Fitting an antibody to the helices of a DUF2493 protein

A surface that sets greasy side chains beside charged ones asks two things of a binder: cover the hydrocarbon, and leave the charges with water or a partner. That is the problem at this largely helical site on a DUF2493 domain-containing protein from Siminovitchvirus. All structures and binding outcomes here are computed, and none is measured.

The target sequence is: MRVLCTGSRDFKNVDMVIDALLELPADSVIIHGGAKGLDKIVDIIARQLGFEVEEYKAEWKGDKREGLYRNSQMLHEGKPEYGLGFRSKLNSKGTNDMLMKMGQAGIPHKIYNDF

The starting antibody Fv is: VH: QVQLPESGPRLVKPSETLSLTCSVSGESISKKHFMWTWIRQHPGKGLEWIGNIMPRGHTSYSPSLKTRLTISIDTSKNQFYLRLNSATAADTAVYYCARIRIEPLPGYSLYFLMDVWGQGTTVTVSS VL: DIVMTQSPLSLPVTPGEPASISCRSSQSFLDPGGYSYLDWYLQKPGQSPQLLIYLVSKRFSGVPDRFSGSGSGTYFTLKISRVEAEDVGVYYCMQQHGLLGTFGQGTKVEIK

Predicted structure:
């Protein structure tokens, strides 16, 4: 199953990430955006748990919208079938954009809030 | 106080399926951040890792046994199982089950700590 | 395939003397955090294996400080500073690679 993981740049709850990943089918491919926080945790932990991992980094040109473009690219090129959202607070702009895009694409997803 | 008694037939005929049960007592087999493992010890030889299972059914198998091996879990019975098809004399061993604790490390790395072992059960594959 | 090679395979000892066991891996495993996943187990006569050392050098709960582990890359060592009669048994190293585990062939420590 192709699973897109998104989350706050200041997300720190490693145990929550472990729990969420261990609920996935063992042959899942984990897709993330290569940012700080949640994406870093997922990259390390998913690889150690034996998942295949695909990373989609934004190209930073000093434009904050590059993260939003990367989020659209993950949907188009990553072709996720399911999503996991991890939030340290409600107002995480990049995370909320990704969750919105998954919702608009009809991709089922689960949200984990660490607050 | 966690205990992991192994059980099953002690004699298996060649070509038959070797089947063992590990009964977990003292805690839930579904407890987060644990996985469950099978290890065997051949007569007069060392330990060989067989495979792991997580509560949700994720498995990892030894490459040498993968084609004959099934590990399964029944959380309602607090048990996990080993099935090894097409048994041969080379499968004669003492079989252990064990618990692996998943520990986070600094830098988000995970450590897999094999901290509780069963007593072992001897299985002989012979005519 | 990963191969773990122990030396020596048999180690006769006199109580009170030091002992050293080596473990060599056919591959180096170092995760992005810089950790080597190398453990040491002791199987005393008639008993199940028990964990002694994890993460190369960390003593498990209740393990006496006469046991120490060291090493990096592909070469690791377990040392017993003063062997006691209760330390007899078979010592195994084990390396983790993700969810896979590989044991060494064992080192039998016995009183000579």
């Amino acid at each position: 199953m192709r699973v897109l993981c998104t989350g706050s740049r200041d997300f720190k709850n490693v145990d929550m990430v472990i729990d969420a990943l261990l609920e996935l089918p063992a042959d899942s491919v984990i897709i993330h955006g290569g940012a700080k926080g949640l994406d870093k945790i997922v990259d390390i932990i998913a690889r150690q748990l034996g998942f295949e991992v695909e990373e989609y980094k934004a190209e930073w040109k000093g434009d904050k919208r590059e993260g939003l473009y990367r989020n659209s690219q993950m949907l188009h090129e990553g072709k996720p079938e399911y999503g996991l959202g991890f939030r340290s607070k409600l107002n995480s702009k990049g995370t909320n954009d990704m969750l919105m895009k998954m919702g608009q694409a009809g991709i089922p997803h689960k949200i984990y809030n660490d607050f | 106080q966690v205990q992991l008694p192994e059980s099953g037939p002690r004699l298996v005929k060649p070509s038959e399926t070797l089947s063992l049960t590990c009964s977990v007592s003292g805690e839930s087999i579904s407890k987060k951040h644990f996985m469950w493992t099978w290890i065997r010890q051949h007569p007069g030889k060392g330990l060989e890792w067989i495979g792991n299972i997580m509560p949700r059914g994720h498995t990892s198998y030894s490459p040498s046994l993968k084609t004959r091996l099934t590990i399964s879990i029944d959380t309602s019975k607090n048990q996990f199982y080993l099935r090894l098809n097409s048994a041969t004399a080379a499968d004669t061993a003492v079989y252990y089950c064990a618990r692996i604790r998943i520990e986070p490390l600094p830098g988000y790395s995970l450590y897999f700590l094999m901290d509780v072992w069963g007593q072992g059960t001897t299985v002989t594959v012979s005519s | 395939d990963i191969v773990m090679t122990q030396s020596p395979l048999s180690l006769p000892v006199t109580p009170g003397e030091p002992a050293s066991i080596s473990c060599r891996s056919s591959q180096s495993f170092l995760d992005p955090g810089g950790y080597s996943y190398l453990d040491w187990y002791l199987q005393k006569p008639g008993q199940s294996p028990q964990l002694l050392i994890y993460l190369v050098s960390k003593r498990f709960s209740g393990v006496p400080d006469r046991f120490s582990g060291s090493g990096s890359g592909t070469y690791f060592t377990l040392k017993i500073s003063r062997v006691e009669a209760e330390d007899v048994g078979v010592y195994y190293c084990m390396q983790q690679h993700g969810l896979l585990g590989t044991f060494g062939q064992g080192t039998k420590v016995e009183i000579k």

Numbering runs sequentially along each chain, and heavy or light marks an antibody residue. At the start, heavy CDR-H3 covers a hydrophobic patch including target Ile18, Ile44, Ile45 and Leu49, while heavy Lys32 and His33 face target Asp19. Each trial is compared with the parent, the best design so far.

What does heavy Tyr108→Trp/Phe112→Gly do? Tyr108 rests against target Val14, Lys40, Ile41 and Ile44, and Phe112 against target Leu49. The pair comes out far behind in the prediction, with no reliable pose. A larger ring may fit poorly, or glycine may leave a gap and loosen the loop.

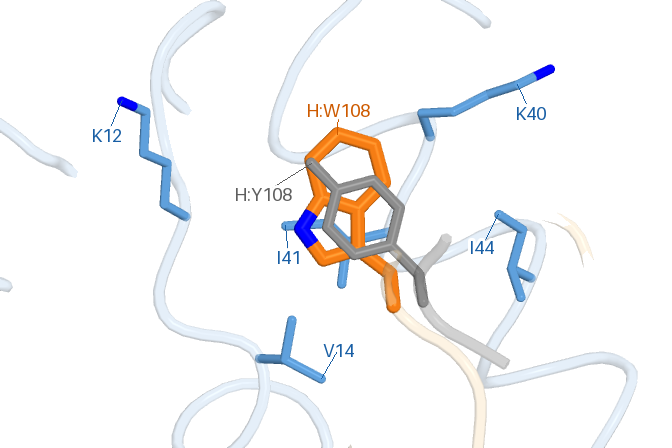
Heavy Tyr108→Trp near target Val14, Lys40, Ile41 and Ile44, with the old side chain gray, the new one orange and target residues blue. Throughout, dashed lines are the polar contacts of just the one model drawn; the description keeps to bonds found in a majority of the models.

How does heavy Ser109→Val/Leu110→Trp fare? Ser109 grazes target Ile44 and Gln48. Leu110 nestles among target Ile18, Ile45, Gln48 and Leu49, and its backbone hydrogen-bonds to Gln48. The change is predicted to be severely damaging, and the binding geometry becomes uncertain. Tryptophan may not fit a space shaped for leucine, though valine could contribute.

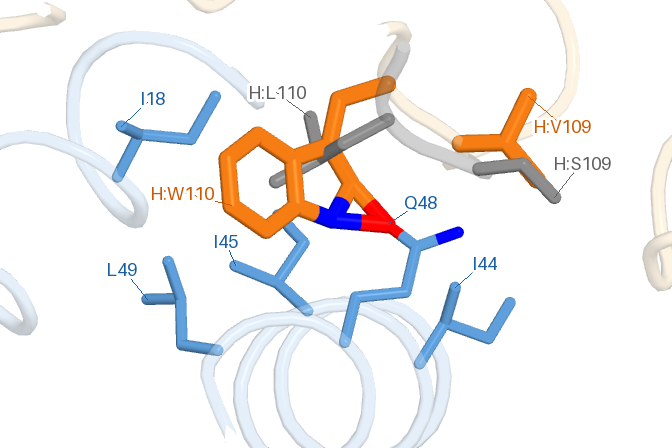
Heavy Ser109→Val/Leu110→Trp with target Ile18, Ile44, Ile45, Gln48 and Leu49.

What about heavy Leu110→Tyr/Phe112→Tyr, at two positions that both touch target Leu49? This variant falls far behind in the prediction and has no dependable placement. Both substitutions bring hydroxyls toward a hydrophobic surface, where they may lose water without finding a partner.

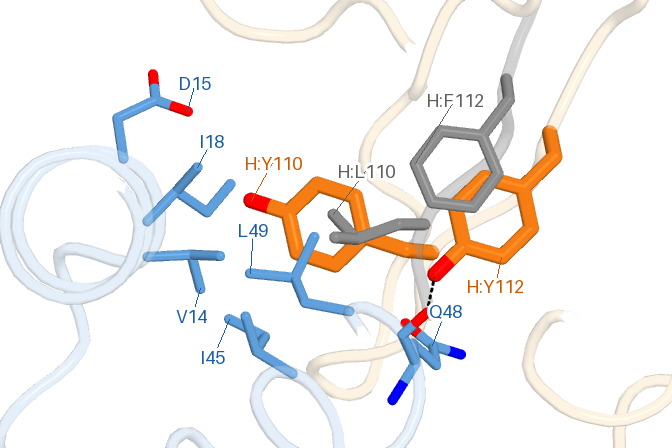
Heavy Leu110→Tyr/Phe112→Tyr beside target Ile18, Ile45, Gln48 and Leu49.

What follows from heavy His58→Asn/light Gly101→Ala? His58 lies against target Ala26, while Gly101 has no steady contact. The prediction puts the pair behind. Asn58 keeps Ala26 and hydrogen-bonds to the target Leu49 backbone, but heavy Lys32 trades its salt bridge from target Asp19 to Glu23. Heavy His33 loses target Asp15, and heavy Met54 loses target Leu22. These losses may outweigh the new bond.

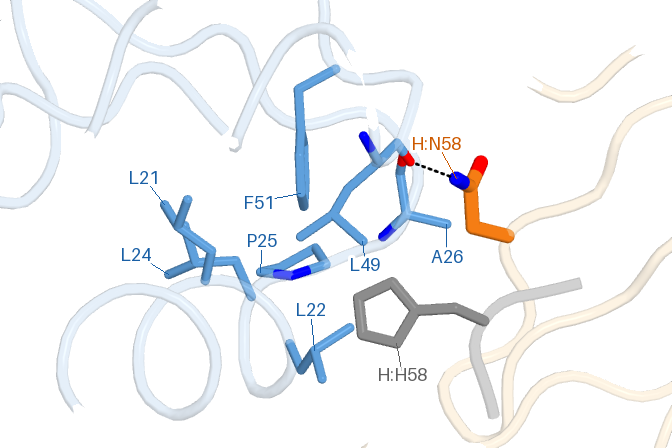
Heavy His58→Asn near target Ala26, Leu49 and Phe51.

How does the loop respond to heavy Tyr108→Leu/Phe112→Asn, replacing the rings on target Ile44 and Leu49, respectively? Heavy damage is predicted, and no pose can be trusted. Leucine may not reproduce tyrosine's broad contact, and polar asparagine is an unlikely partner for a leucine.

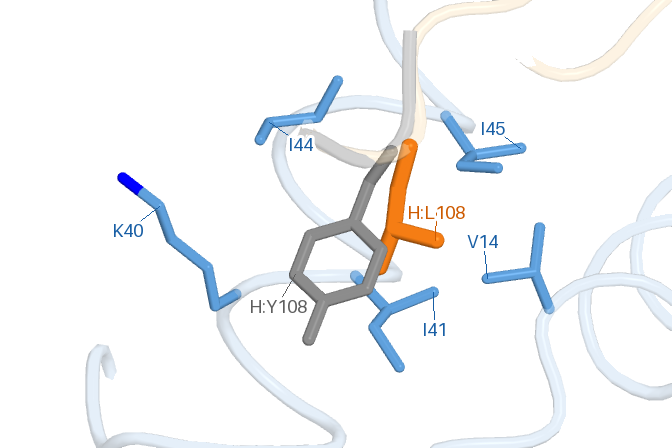
Heavy Tyr108→Leu, laid onto the earlier design's pose, with target Val14, Lys40, Ile41, Ile44 and Ile45.

What is the effect of heavy His58→Phe/light Tyr37→Phe? His58 touches target Ala26, and Tyr37 only brushes target Gln48. The variant comes out behind in the prediction, its pose unresolved. Both side chains lose their hydrogen-bonding groups, which may matter at the polar rim of the site.

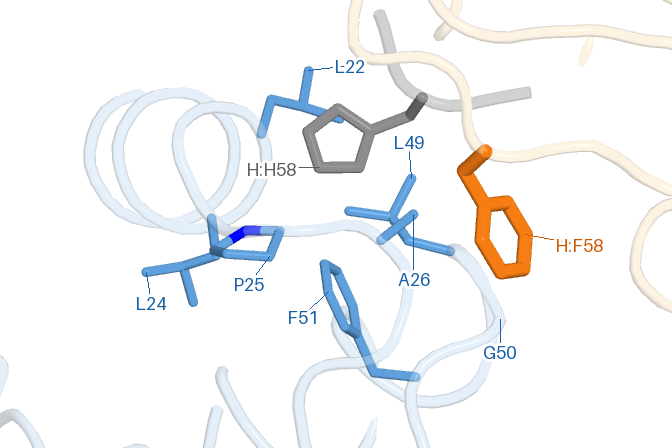
Heavy His58→Phe near target Ala26, Leu49, Gly50 and Phe51.

Where does heavy Leu110→His/Phe112→Trp lead? Leu110 sits between target Ile18 and Ile45, and shares target Leu49 with Phe112. The result is predicted to be strongly damaging, with no convincing complex. Histidine's polarity or tryptophan's bulk could each disturb this packing.

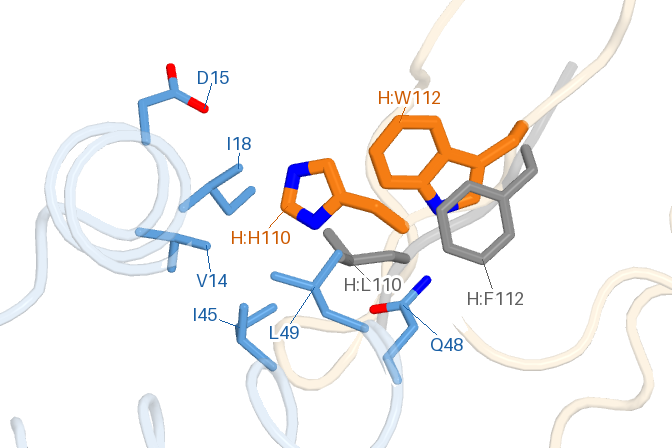
Heavy Leu110→His/Phe112→Trp with target Ile18, Ile45, Gln48 and Leu49.

What happens with heavy Lys32→Pro/His58→Asn? Lys32 forms a salt bridge with target Asp19, and His58 contacts target Ala26. In the prediction, the pair ends up behind. Pro32 scarcely reaches Asp19, Asn58 stays on Ala26, and heavy Tyr108 gains a backbone hydrogen bond to target Gln48. Losing the charge pair is a plausible cost, though asparagine may share responsibility.

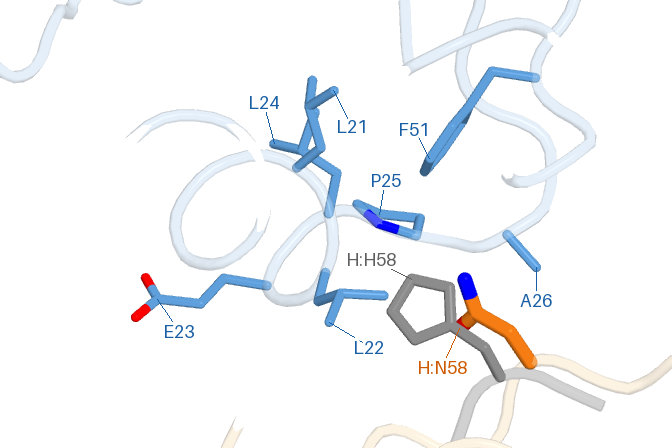
Heavy His58→Asn beside target Leu22, Pro25, Ala26 and Phe51.

How does heavy Tyr108→Phe/Leu110→Ser compare? These two residues cover much of the hydrophobic patch, from target Val14 and Ile41 to Ile45 and Leu49. The variant lands far behind in the prediction, without a credible pose. Serine probably leaves leucine's space unfilled, but the missing tyrosine hydroxyl cannot be dismissed.

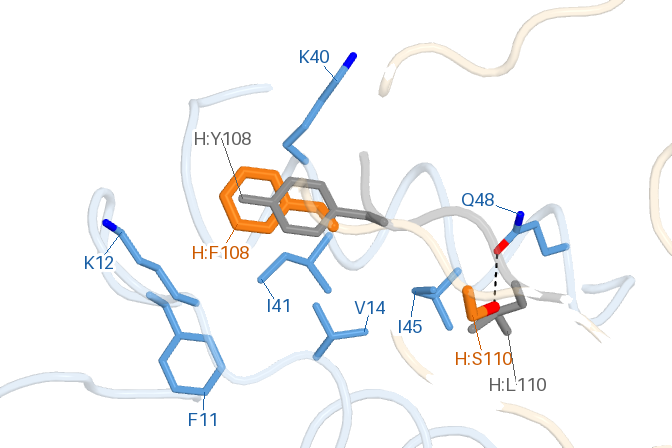
Heavy Tyr108→Phe/Leu110→Ser near target Val14, Lys40, Ile41, Ile45 and Gln48.

What comes of heavy Gly107→Phe/Phe112→Tyr? Gly107 skims target Ile44, and Phe112 leans on target Leu49. The pair is predicted to be very damaging and leaves the docking uncertain. The loop may need glycine's flexibility, or the added hydroxyl may be unwelcome.

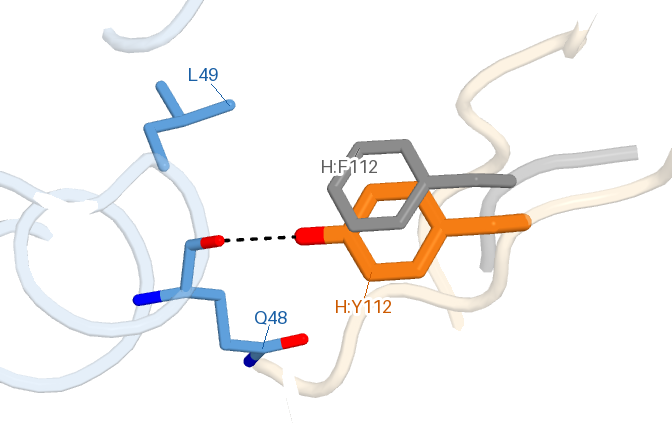
Heavy Phe112→Tyr with target Gln48 and Leu49.

What does heavy His33→Arg/Ser109→Asp bring? His33 touches target Asp15, Ile18 and Asp19, hydrogen-bonding to Asp19, while Ser109 just reaches target Ile44 and Gln48. The pair comes out far ahead in the prediction and becomes the parent. Arg33 forms salt bridges with both aspartates, hydrogen-bonds to the Asp15 backbone and still packs on Ile18. Asp109 remains marginal. Heavy Tyr108 gains a backbone hydrogen bond to Gln48, and heavy Lys32 stops packing on Asp19. Arginine's long, positive side chain suits two acids a helical turn apart, making it the likelier cause, although it is not tested alone.

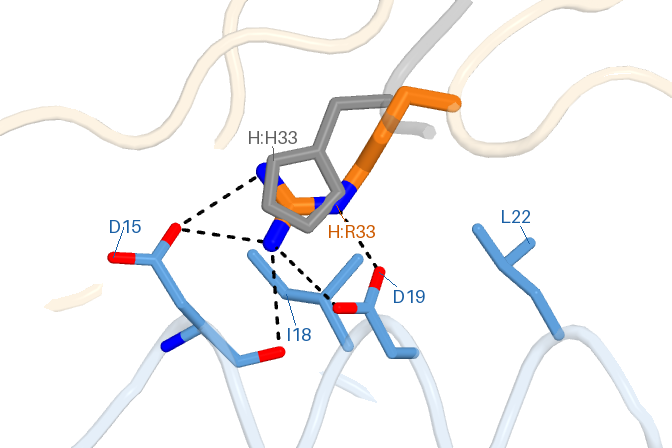
Heavy His33→Arg with target Asp15, Ile18, Asp19 and Leu22.

How does heavy Ser60→Thr/Asp109→Ala alter this parent? Ser60 has no lasting target contact, and Asp109 lightly touches target Ile44 and Gln48. The change is predicted to be advantageous, and both substitutions carry forward. Thr60 also stays clear of the target, and Ala109 only grazes Gln48, so the contacts do not explain the gain. Removing a charge beside the hydrophobic patch might help.

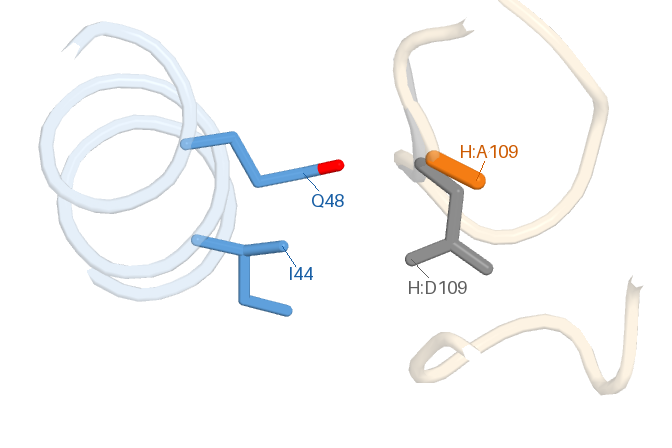
Heavy Asp109→Ala beside target Ile44 and Gln48.

What does heavy His58→Asn/light Val56→Ile do here? His58 now hydrogen-bonds to the backbones of target Ala26 and Gly50 and packs on Ala26 and Phe51. Val56 makes no consistent contact. The prediction places the variant far behind. Asn58 retains only the Ala26 packing, and Ile56 stays off the target. Heavy Lys32 gains a salt bridge to target Glu23, but heavy Ile102 loses target Leu22 and heavy Tyr108 loses its bond to target Gln48. Histidine probably fits this rim better, since every variant replacing it falls behind, though always with a second substitution.

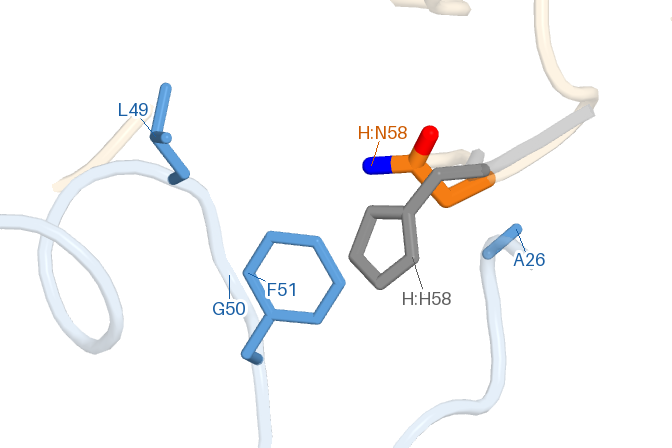
Heavy His58→Asn near target Ala26, Leu49, Gly50 and Phe51.

And heavy Met54→Leu/Arg56→Lys? Met54 touches target Leu49, while Arg56 lies along target Glu23 and hydrogen-bonds to its backbone. The pair is predicted to be tolerated, about level with the parent, which is kept. Leu54 packs on target Leu22 instead, and Lys56 exchanges the backbone bond for a salt bridge with Glu23. These look like even trades.

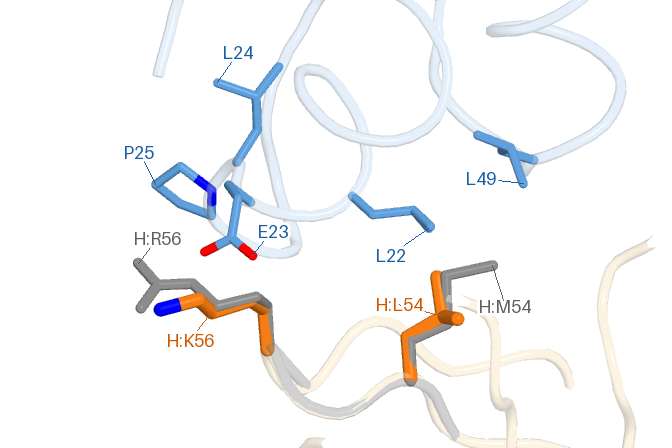
Heavy Met54→Leu/Arg56→Lys with target Leu22, Glu23 and Leu49.

The best design overall carries heavy His33→Arg/Ser60→Thr/Ser109→Ala. It comes out far ahead of the start in the prediction, with a confidently modelled interface.

Its sequence is: VH: QVQLPESGPRLVKPSETLSLTCSVSGESISKKRFMWTWIRQHPGKGLEWIGNIMPRGHTTYSPSLKTRLTISIDTSKNQFYLRLNSATAADTAVYYCARIRIEPLPGYALYFLMDVWGQGTTVTVSS VL: DIVMTQSPLSLPVTPGEPASISCRSSQSFLDPGGYSYLDWYLQKPGQSPQLLIYLVSKRFSGVPDRFSGSGSGTYFTLKISRVEAEDVGVYYCMQQHGLLGTFGQGTKVEIK

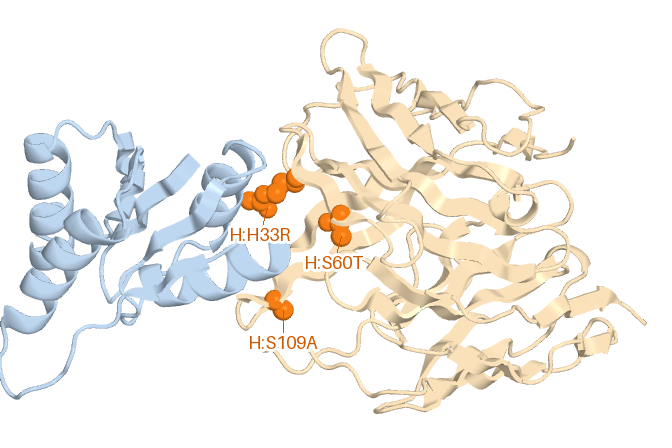
The final complex, with the target pale blue, the binder pale orange and side chains that differ from the start as orange spheres.

For this target, the predictions favor a close-fitting hydrophobic center bordered by polar partners. Heavy Tyr108 and Leu110 cover the patch from target Val14 to Leu49, and both hydrogen-bond through their backbones to target Gln48. At the border, the favored residues are arginine at heavy 33 for target Asp15 and Asp19, and histidine at heavy 58 for the backbone at target Ala26 and Gly50. Heavy 54 and 56 accept a similar hydrophobic and basic pair, and small, neutral alanine appears to suit heavy 109.

The predictions argue against resizing or changing the polarity of heavy Tyr108, Leu110 and Phe112, even though Phe112 is not among the final design's main contacts. Every variant touching them falls far behind, but because substitutions come in pairs, each position's share remains an inference.